Nanobody substitutions against a DUF4258 domain-containing protein

The target is a DUF4258 domain-containing protein from an uncultured archaeon, and the binder is a nanobody; residues are numbered sequentially along each chain.

Target sequence: MKIIFTNHAKVKFKILERHGFKITEDHIKETVENPASKTHGRKDRLIMQRPFDDTHMLRVICEVESNDNVKVIMFYPARRDRYEN

Starting nanobody, the first template: EVQLVESGGGLVQPGGSLRLSCAASGRTFNILMMGWFRQAPGQEREFVALIMLQLGITDYSDSAKGRFTISRDNAKNTVYLQMNSLKPEDTGVYFCAAQTEYSDSWDYWGQGTQVTVSS

The predicted pose of the binder on its target:
């Protein structure tokens, strides 16, 4: 499984790091490969979540391509109380 | 879908201030990020400011830092751009944009509001 990031997604890593969220590509990979929650979203997107810290989930929205590649559409740290119920 | 409506543009003298508003309607729960872009005649649209709605994280272009502030009304799906110390080079059409969790880029745009900074 190969994980693909868009340029827009890569810019978010830098913005989040400047604000104290050190989210790495390994965090994304673990969330995609071993999610605590997996649901289907609009446009056949997969929505995968995994705890990131005490107050946040890492939420990853992705698309599985026909060649088994996983394209990361969007990711962000989400507050647990917005998505855990 | 999502609809964005900008307001607050106008004519102002150099050194003046304006506050732009962008009201979002429709399926707004899935909006993760909103921002402002501007376009002067004959130029490409350029980034001005963004806000990541859940975290309140903001980011600015170099030309906006220190003069412009993006903010959100938590009770409404409205973002604002407070523009202070305006310069003639800030003249242009200002567009509101939104990114939903289903897009890898800015997927909704308003029609724009004109800001003119002139003596």
């Amino acid at each position: 499984m190969k994980i693909i990031f868009t340029n827009h997604a890569k810019v978010k890593f830098k913005i989040l790091e400047r604000h104290g969220f050190k989210i790495t590509e390994d965090h994304i990979k673990e969330t995609v490969e071993n999610p605590a929650s997996k649901t289907h979203g609009r446009k056949d997107r997969l929505i995968m979540q995994r705890p990131f810290d005490d107050t946040h989930m890492l939420r990853v929205i992705c698309e599985v391509e026909s060649n088994d590649n996983v394209k990361v559409i969007m990711f962000y740290p989400a507050r647990r109380d917005r998505y855990e119920n | 879908e999502v609809q964005l409506v900008e307001s607050g543009g106008g004519l102002v003298q150099p050194g003046g201030s304006l506050r732009l508003s962008c009201a979002a309607s429709g399926r707004t729960f899935n909006i993760l990020m909103m921002g402002w872009f501007r376009q002067a005649p004959g130029q490409e649209r350029e980034f001005v400011a963004l806000i990541m709605l859940q975290l309140g994280i903001t980011d600015y272009s170099d030309s906006a830092k220190g003069r412009f502030t993006i903010s959100r009304d938590n009770a409404k799906n409205t973002v604002y751009l407070q523009m202070n110390s305006l310069k003639p080079e800030d003249t242009g059409v200002y567009f509101c944009a939104a990114q939903t969790e289903y897009s890898d880029s800015w997927d909704y745009w308003g029609q724009g509001t004109q800001v003119t900074v002139s003596s």

Every structure, contact and outcome below is computed from predicted models; nothing has been measured in a laboratory.

Step 1: what do Q99S and Y102W do together in CDR3? In the template, the binder's Gln99 hydrogen-bonds to the target's His8 and packs against His8 and Met74. The binder's Tyr102 lies against the target's Gly41 and Arg42.

Result: the pair is predicted to diminish binding, so the template stays. The model does not place the variant reliably, leaving no new contacts to read. Nothing here explains the drop or separates the two substitutions.

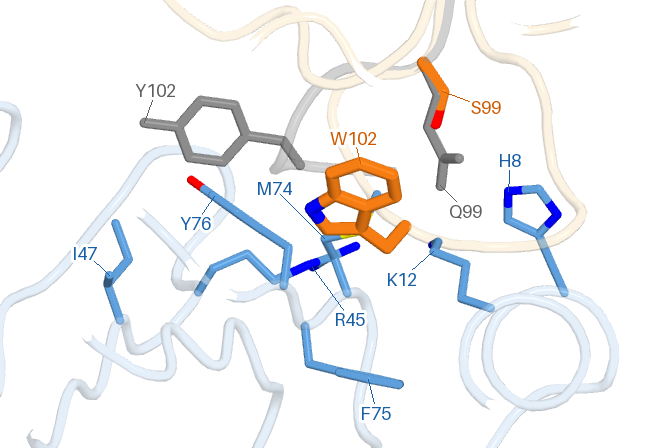
Q99S and Y102W laid onto the earlier pose, with the old side chains in gray, the new ones in orange and target residues including His8, Met74 and Tyr76 in blue. Only one of the repeated predictions is pictured each time, with dashes for its possible hydrogen bonds; a bond that most other predictions lack is treated as absent in the text.

Step 2: can the interface accept I57G in CDR2 along with D104E in CDR3? Binder Ile57 packs on the target's His19 and Phe21. Binder Asp104 forms a salt bridge with the target's Lys71 and touches Thr6 and Ile73.

Result: this variant scores below the template, which is kept. Again the model gives no dependable placement. Glycine has no side chain to rest on His19 and Phe21, which may contribute, but the longer acid at 104 changes at the same time and could matter too.

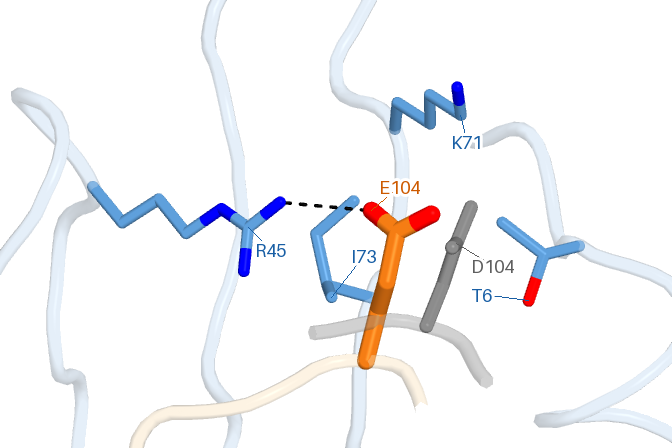
D104E, shown near target residues Thr6, Arg45, Lys71 and Ile73.

Step 3: what does N30D change in CDR1? The template's Asn30 makes no steady contact with the target, though the target's positively charged Arg42 is close to this loop.

Result: the modelled interaction gets stronger, and N30D joins the template. Asp30 now forms a salt bridge with Arg42, and binder Arg27 also packs against that residue. The likely reason is charge: an acid here offers the target's arginine an opposite partner.

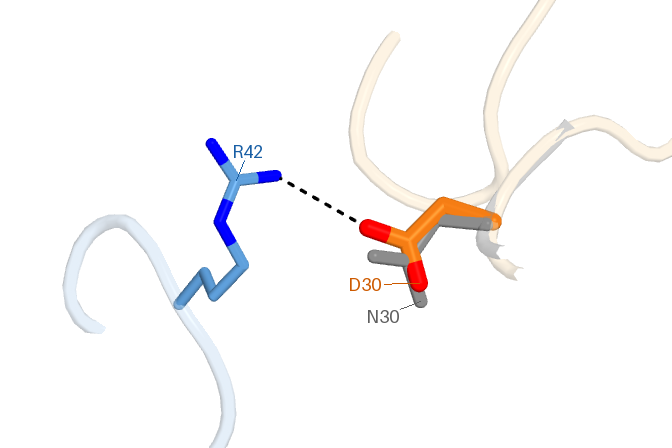
N30D beside the target's Arg42.

Step 4: what if the acid at CDR3 position 101 becomes aromatic, through E101Y? Binder Glu101 has a salt bridge with the target's Arg59, a hydrogen bond to Tyr76 and packing on Ile61.

Result: predicted affinity is essentially unchanged, so the template stays. Tyr101 packs on the target's Arg45, Ile47 and Ile61, and its backbone hydrogen-bonds to Arg45. Meanwhile, binder Glu1 loses its salt bridge with Arg42, and Phe29 loses its contacts with Arg82. The new packing probably offsets the lost polar and charged contacts.

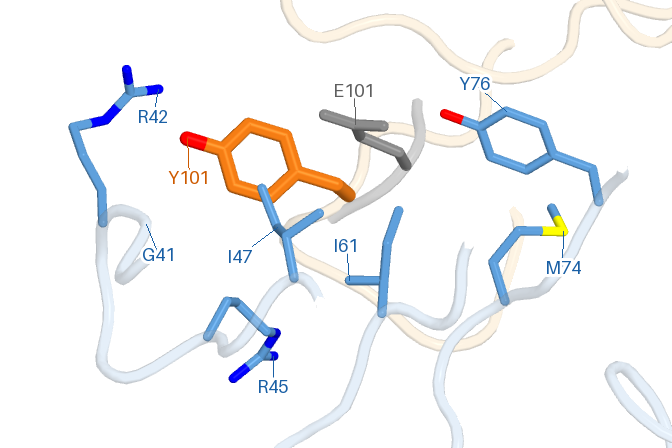
E101Y, with target residues Arg45, Ile47, Ile61 and Tyr76 among those drawn.

Step 5: does Y102R suit the neighboring CDR3 position? Binder Tyr102 packs on the target's Gly41, Arg42 and Arg45, and its backbone hydrogen-bonds to Arg45.

Result: the substitution is predicted to weaken binding, and Tyr102 remains. The variant has no reliable modelled placement. Repulsion is a plausible cause, since a positively charged side chain would sit among the target's own arginines.

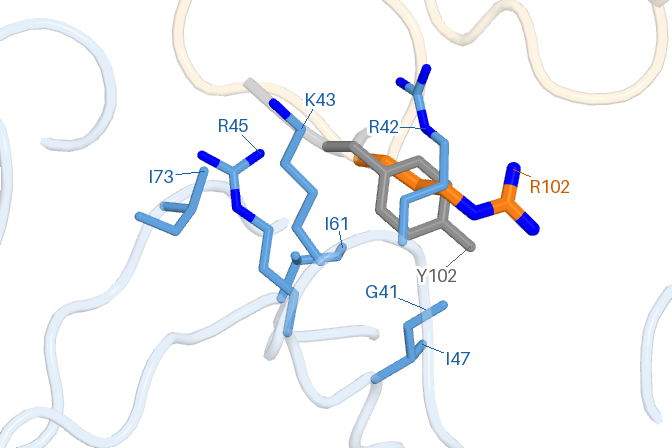
Y102R among target residues including Arg42, Lys43 and Arg45.

Step 6: how does the same stretch respond to E101M with Y102Q? The starting contacts are those just described: Glu101 with the target's Arg59, Ile61 and Tyr76, and Tyr102 with Gly41, Arg42 and Arg45.

Result: the variant scores level with the template, which is not replaced. Met101 packs on the target's Ile47 and Ile61, while Gln102 packs on Lys43; both backbones hydrogen-bond to Arg45. Binder Phe29 loses its contacts with Arg82 and Tyr83. Methionine's nonpolar side chain suits the isoleucines, which may make up for the lost salt bridge, though the pair cannot be split.

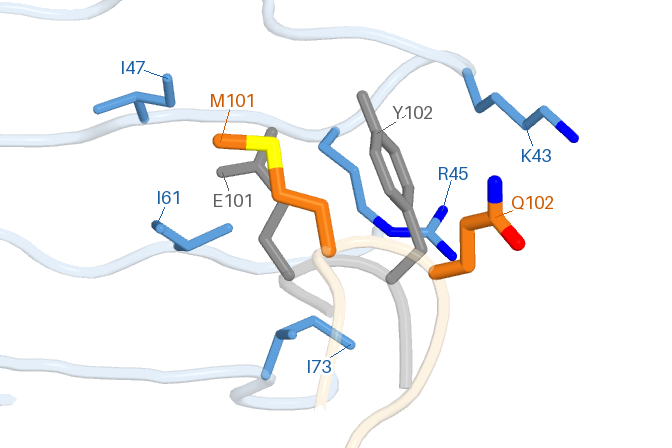
E101M and Y102Q, with the old binder laid onto the new pose near target residues Lys43, Arg45, Ile47 and Ile61.

Step 7: what follows from D30K in CDR1 and S103D in CDR3? Binder Asp30 holds the salt bridge with the target's Arg42. Ser103 makes only marginal contact with the target's Ile73 and Met74.

Result: predicted affinity is far lower, and both substitutions are dropped. No trustworthy placement emerges. Lys30 would put like charge near Arg42, a probable handicap, but the share owed to Asp103 is unknown.

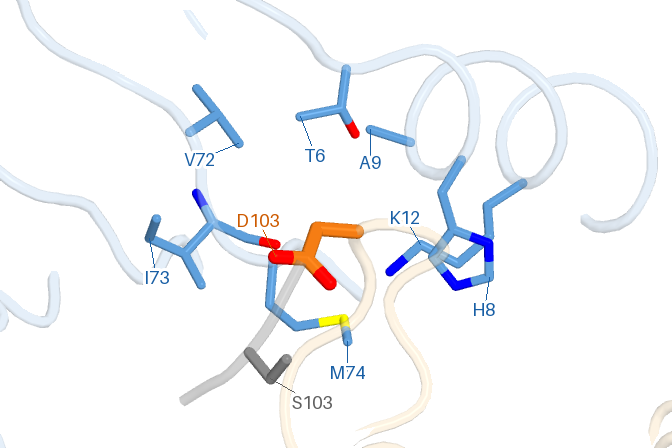
S103D laid onto the earlier pose, near target residues including Ile73 and Met74.

Step 8: what do L32F in CDR1 and Q99N in CDR3 do as a pair? Binder Leu32 packs on the target's Met74 and Tyr76. Gln99 hydrogen-bonds to His8 and packs on His8 and Met74.

Result: the pair is predicted to boost binding by a large margin, and both substitutions enter the template. Phe32 keeps Met74 and Tyr76 and adds the target's Lys12, while Asn99 retains the hydrogen bond to His8 without the packing. The larger aromatic surface at 32 may help, but no variant tests either change alone.

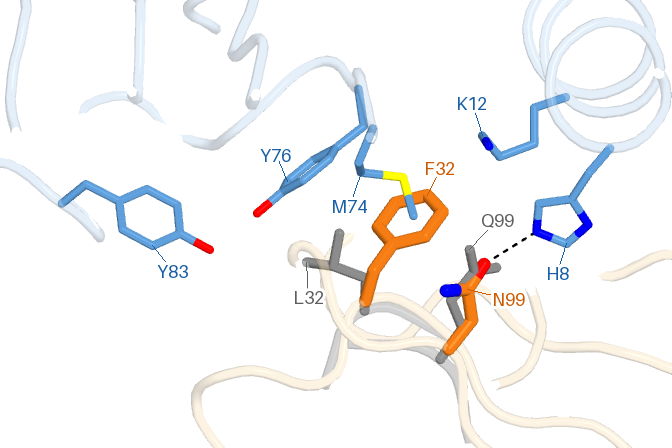
L32F and Q99N near target residues His8, Lys12, Met74 and Tyr76.

Step 9: can two CDR3 positions turn nonpolar, through N99L and E101V? Binder Asn99 hydrogen-bonds to the target's His8. Glu101 pairs with Arg59, hydrogen-bonds to Tyr76 and packs on Ile61 and Met74.

Result: the modelled interaction gets much weaker, and the template stands. Leu99 packs on the target's Met74, and Val101 touches only Tyr76. Neither new side chain can hydrogen-bond, so the lost polar contacts with His8, Arg59 and Tyr76 probably count, without showing which substitution costs more.

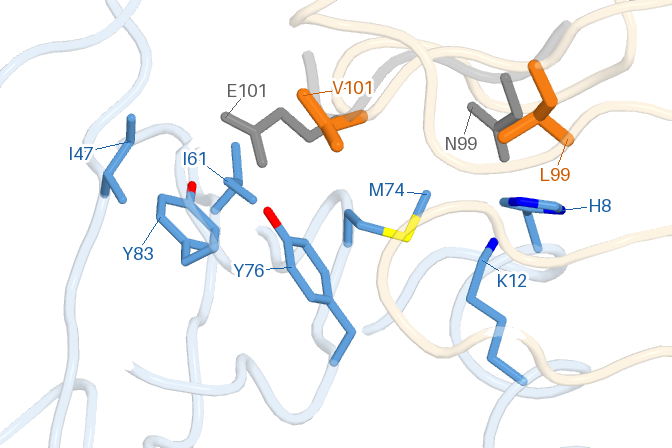
N99L and E101V, with target residues His8, Ile61, Met74 and Tyr76 among those drawn.

Step 10: is an aromatic side chain needed at CDR1 position 29, or will F29S do? Binder Phe29 packs on the target's Arg82 and Tyr83, and its backbone hydrogen-bonds to Arg82.

Result: the variant scores below the template, so Phe29 is retained. Ser29 makes no steady contact with the target, and binder Phe32 no longer packs on Lys12. Serine's small, polar side chain offers little packing surface. That may be only part of the answer, because Phe29 also loses contacts in steps 4 and 6, where predicted affinity holds level.

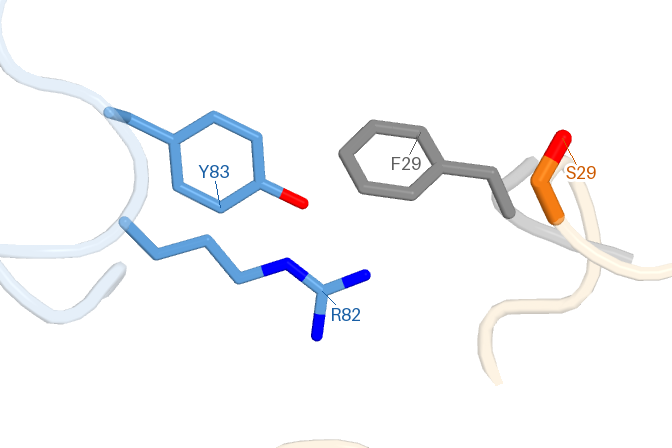
F29S beside the target's Arg82 and Tyr83.

Step 11: what becomes of the interface with F32M in CDR1 and T100R in CDR3? Binder Phe32 packs on the target's Lys12, Met74 and Tyr76, whereas Thr100 only grazes Met74.

Result: this pair is predicted to diminish binding severely, and neither substitution is kept. The model finds no dependable placement. Methionine lacks the aromatic ring that Phe32 sets against this patch, a possible reason, but Arg100 arrives with it and may be just as responsible.

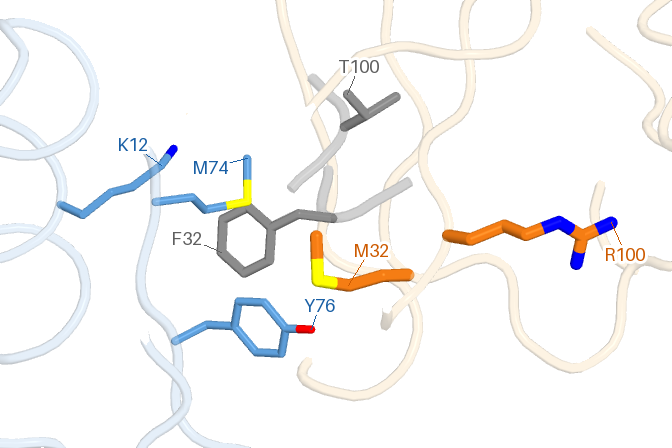
F32M and T100R near target residues Lys12, Met74 and Tyr76.

Step 12: does E101D, which keeps the negative charge but shortens the side chain, preserve the role of CDR3 position 101? Binder Glu101 pairs with the target's Arg59, hydrogen-bonds to Tyr76 and packs on Ile61 and Met74.

Result: predicted affinity falls sharply, and Glu101 stays. The variant has no reliable placement. As the charge is unchanged, size is the likelier issue: aspartate may be too short to span these contacts.

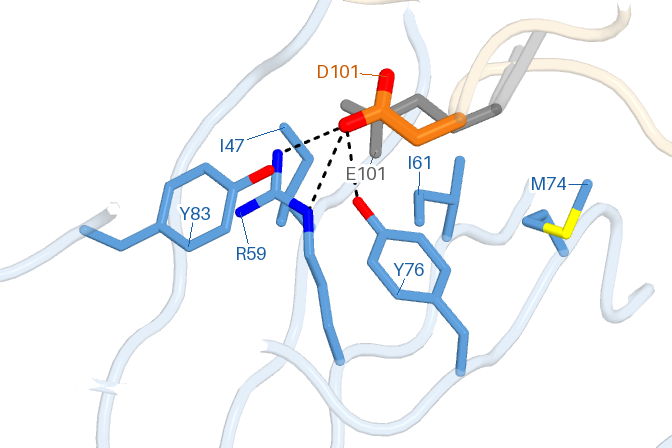
E101D near target residues Arg59, Ile61, Met74 and Tyr76.

Step 13: what if CDR2 gains bulk through I57W while CDR3 takes E101V? Binder Ile57 packs on the target's His19 and Phe21; Glu101 has the contacts listed in step 12.

Result: the combination scores far below the template and is not carried forward. Its placement is unreliable. Tryptophan may be too bulky for the space Ile57 fills, yet E101V also accompanies the heavy loss in step 9, so the blame stays shared.

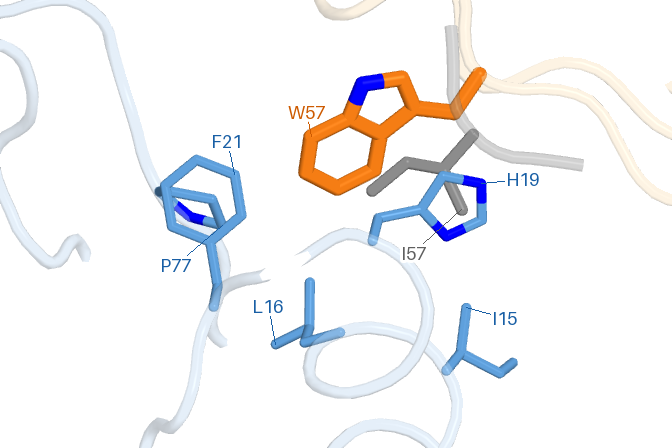
I57W near target residues including Leu16, His19, Phe21 and Pro77.

Step 14: can CDR3 position 104 trade its charge for an aromatic ring, through D104F? Binder Asp104 forms a salt bridge with the target's Lys71 and packs on Ile73.

Result: the modelled interaction gets far weaker, and Asp104 remains. No dependable placement is available. Phenylalanine carries no charge, so it would leave Lys71 without its partner, the probable cause.

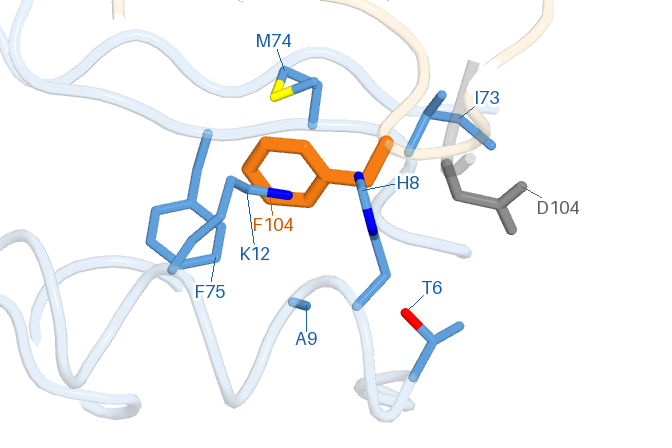
D104F laid onto the earlier pose, near target residues including Thr6, Ile73 and Met74.

Step 15: does adding an acid in CDR2, through Q54E, help? Binder Gln54 hydrogen-bonds to the backbone of the target's Arg79 and to Tyr83, and packs on Arg82.

Result: there is no real change in predicted affinity, and the template keeps Gln54. Glu54 gains a salt bridge with the target's Arg82 while still packing on it, but the hydrogen bonds to Arg79 and Tyr83 disappear. One kind of contact seems to pay for the other.

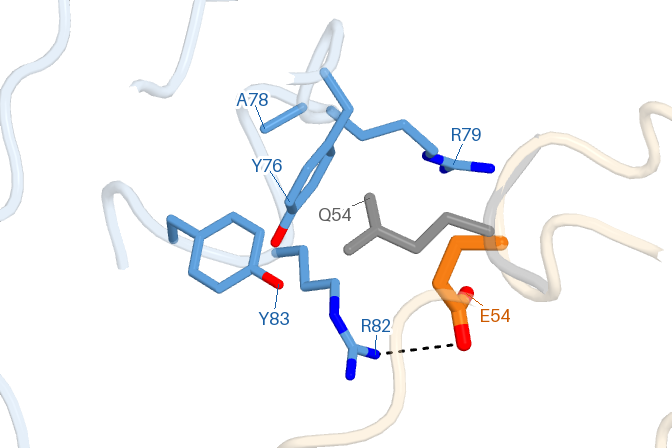
Q54E near target residues Arg79, Arg82 and Tyr83.

Step 16: how does E101Y behave now that the template carries Phe32 and Asn99? Binder Glu101 still pairs with the target's Arg59, hydrogen-bonds to Tyr76 and packs on Ile61 and Met74.

Result: predicted affinity is higher, and E101Y enters the template. Tyr101 packs on the target's Ile61 and Tyr76, though Phe29 loses its contacts with Arg82 and Tyr83. An aromatic side chain suits this nonpolar and aromatic pair. Why the same substitution is neutral in step 4 is not clear from the contacts.

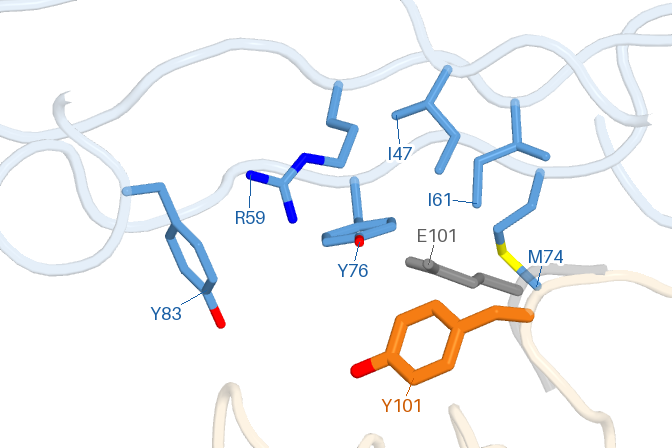
E101Y near target residues Arg59, Ile61, Met74 and Tyr76.

The overall best design therefore carries N30D, L32F, Q99N and E101Y, and is predicted to bind far better than the starting nanobody.

Final nanobody: EVQLVESGGGLVQPGGSLRLSCAASGRTFDIFMMGWFRQAPGQEREFVALIMLQLGITDYSDSAKGRFTISRDNAKNTVYLQMNSLKPEDTGVYFCAANTYYSDSWDYWGQGTQVTVSS

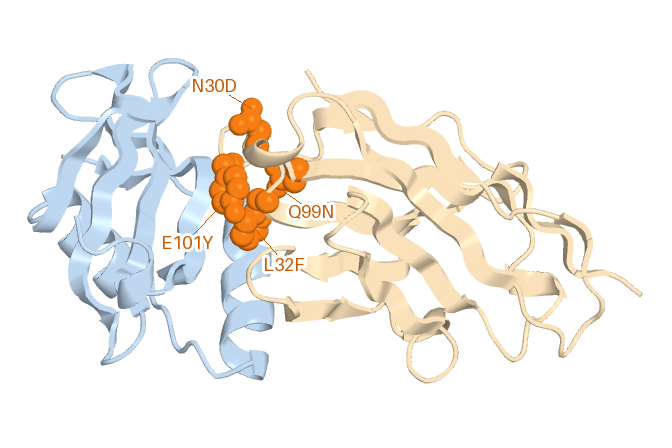
The whole final complex, with the target in pale blue, the binder in pale orange and the side chains that differ from the start as orange spheres.

What does this target want from a binder? The predictions favor acids facing its basic residues: Asp30 toward Arg42 and Asp104 toward Lys71. Replacing Asp104 with phenylalanine is costly on its own, while lysine at 30 and glutamate at 104 fail only in company with other changes. Around Lys12, Met74 and Tyr76, the predictions favor Phe32, and beside it Asn99, which hydrogen-bonds to His8; their gain is shared.

At 101, they favor a side chain with reach, ideally tyrosine against Ile61 and Tyr76. Aspartate does badly there, as does valine in both pairs that include it. At 102, tyrosine is the safest choice beside Arg42 and Arg45: arginine is unfavorable, and glutamine holds level only together with E101M. Ile57, against His19 and Phe21, looks best left alone, although glycine and tryptophan are each tried only in pairs. Phe29 is better than serine, but its contacts are not indispensable, and position 54 accepts either glutamine or glutamate.

Met52, Leu55, Asp59 and Trp106 also touch the target in the final model, but no step varies them, so their importance is untested. Above all, the predictions advise against adding positive charge near the target's arginines, or shortening side chains that have to reach across the interface.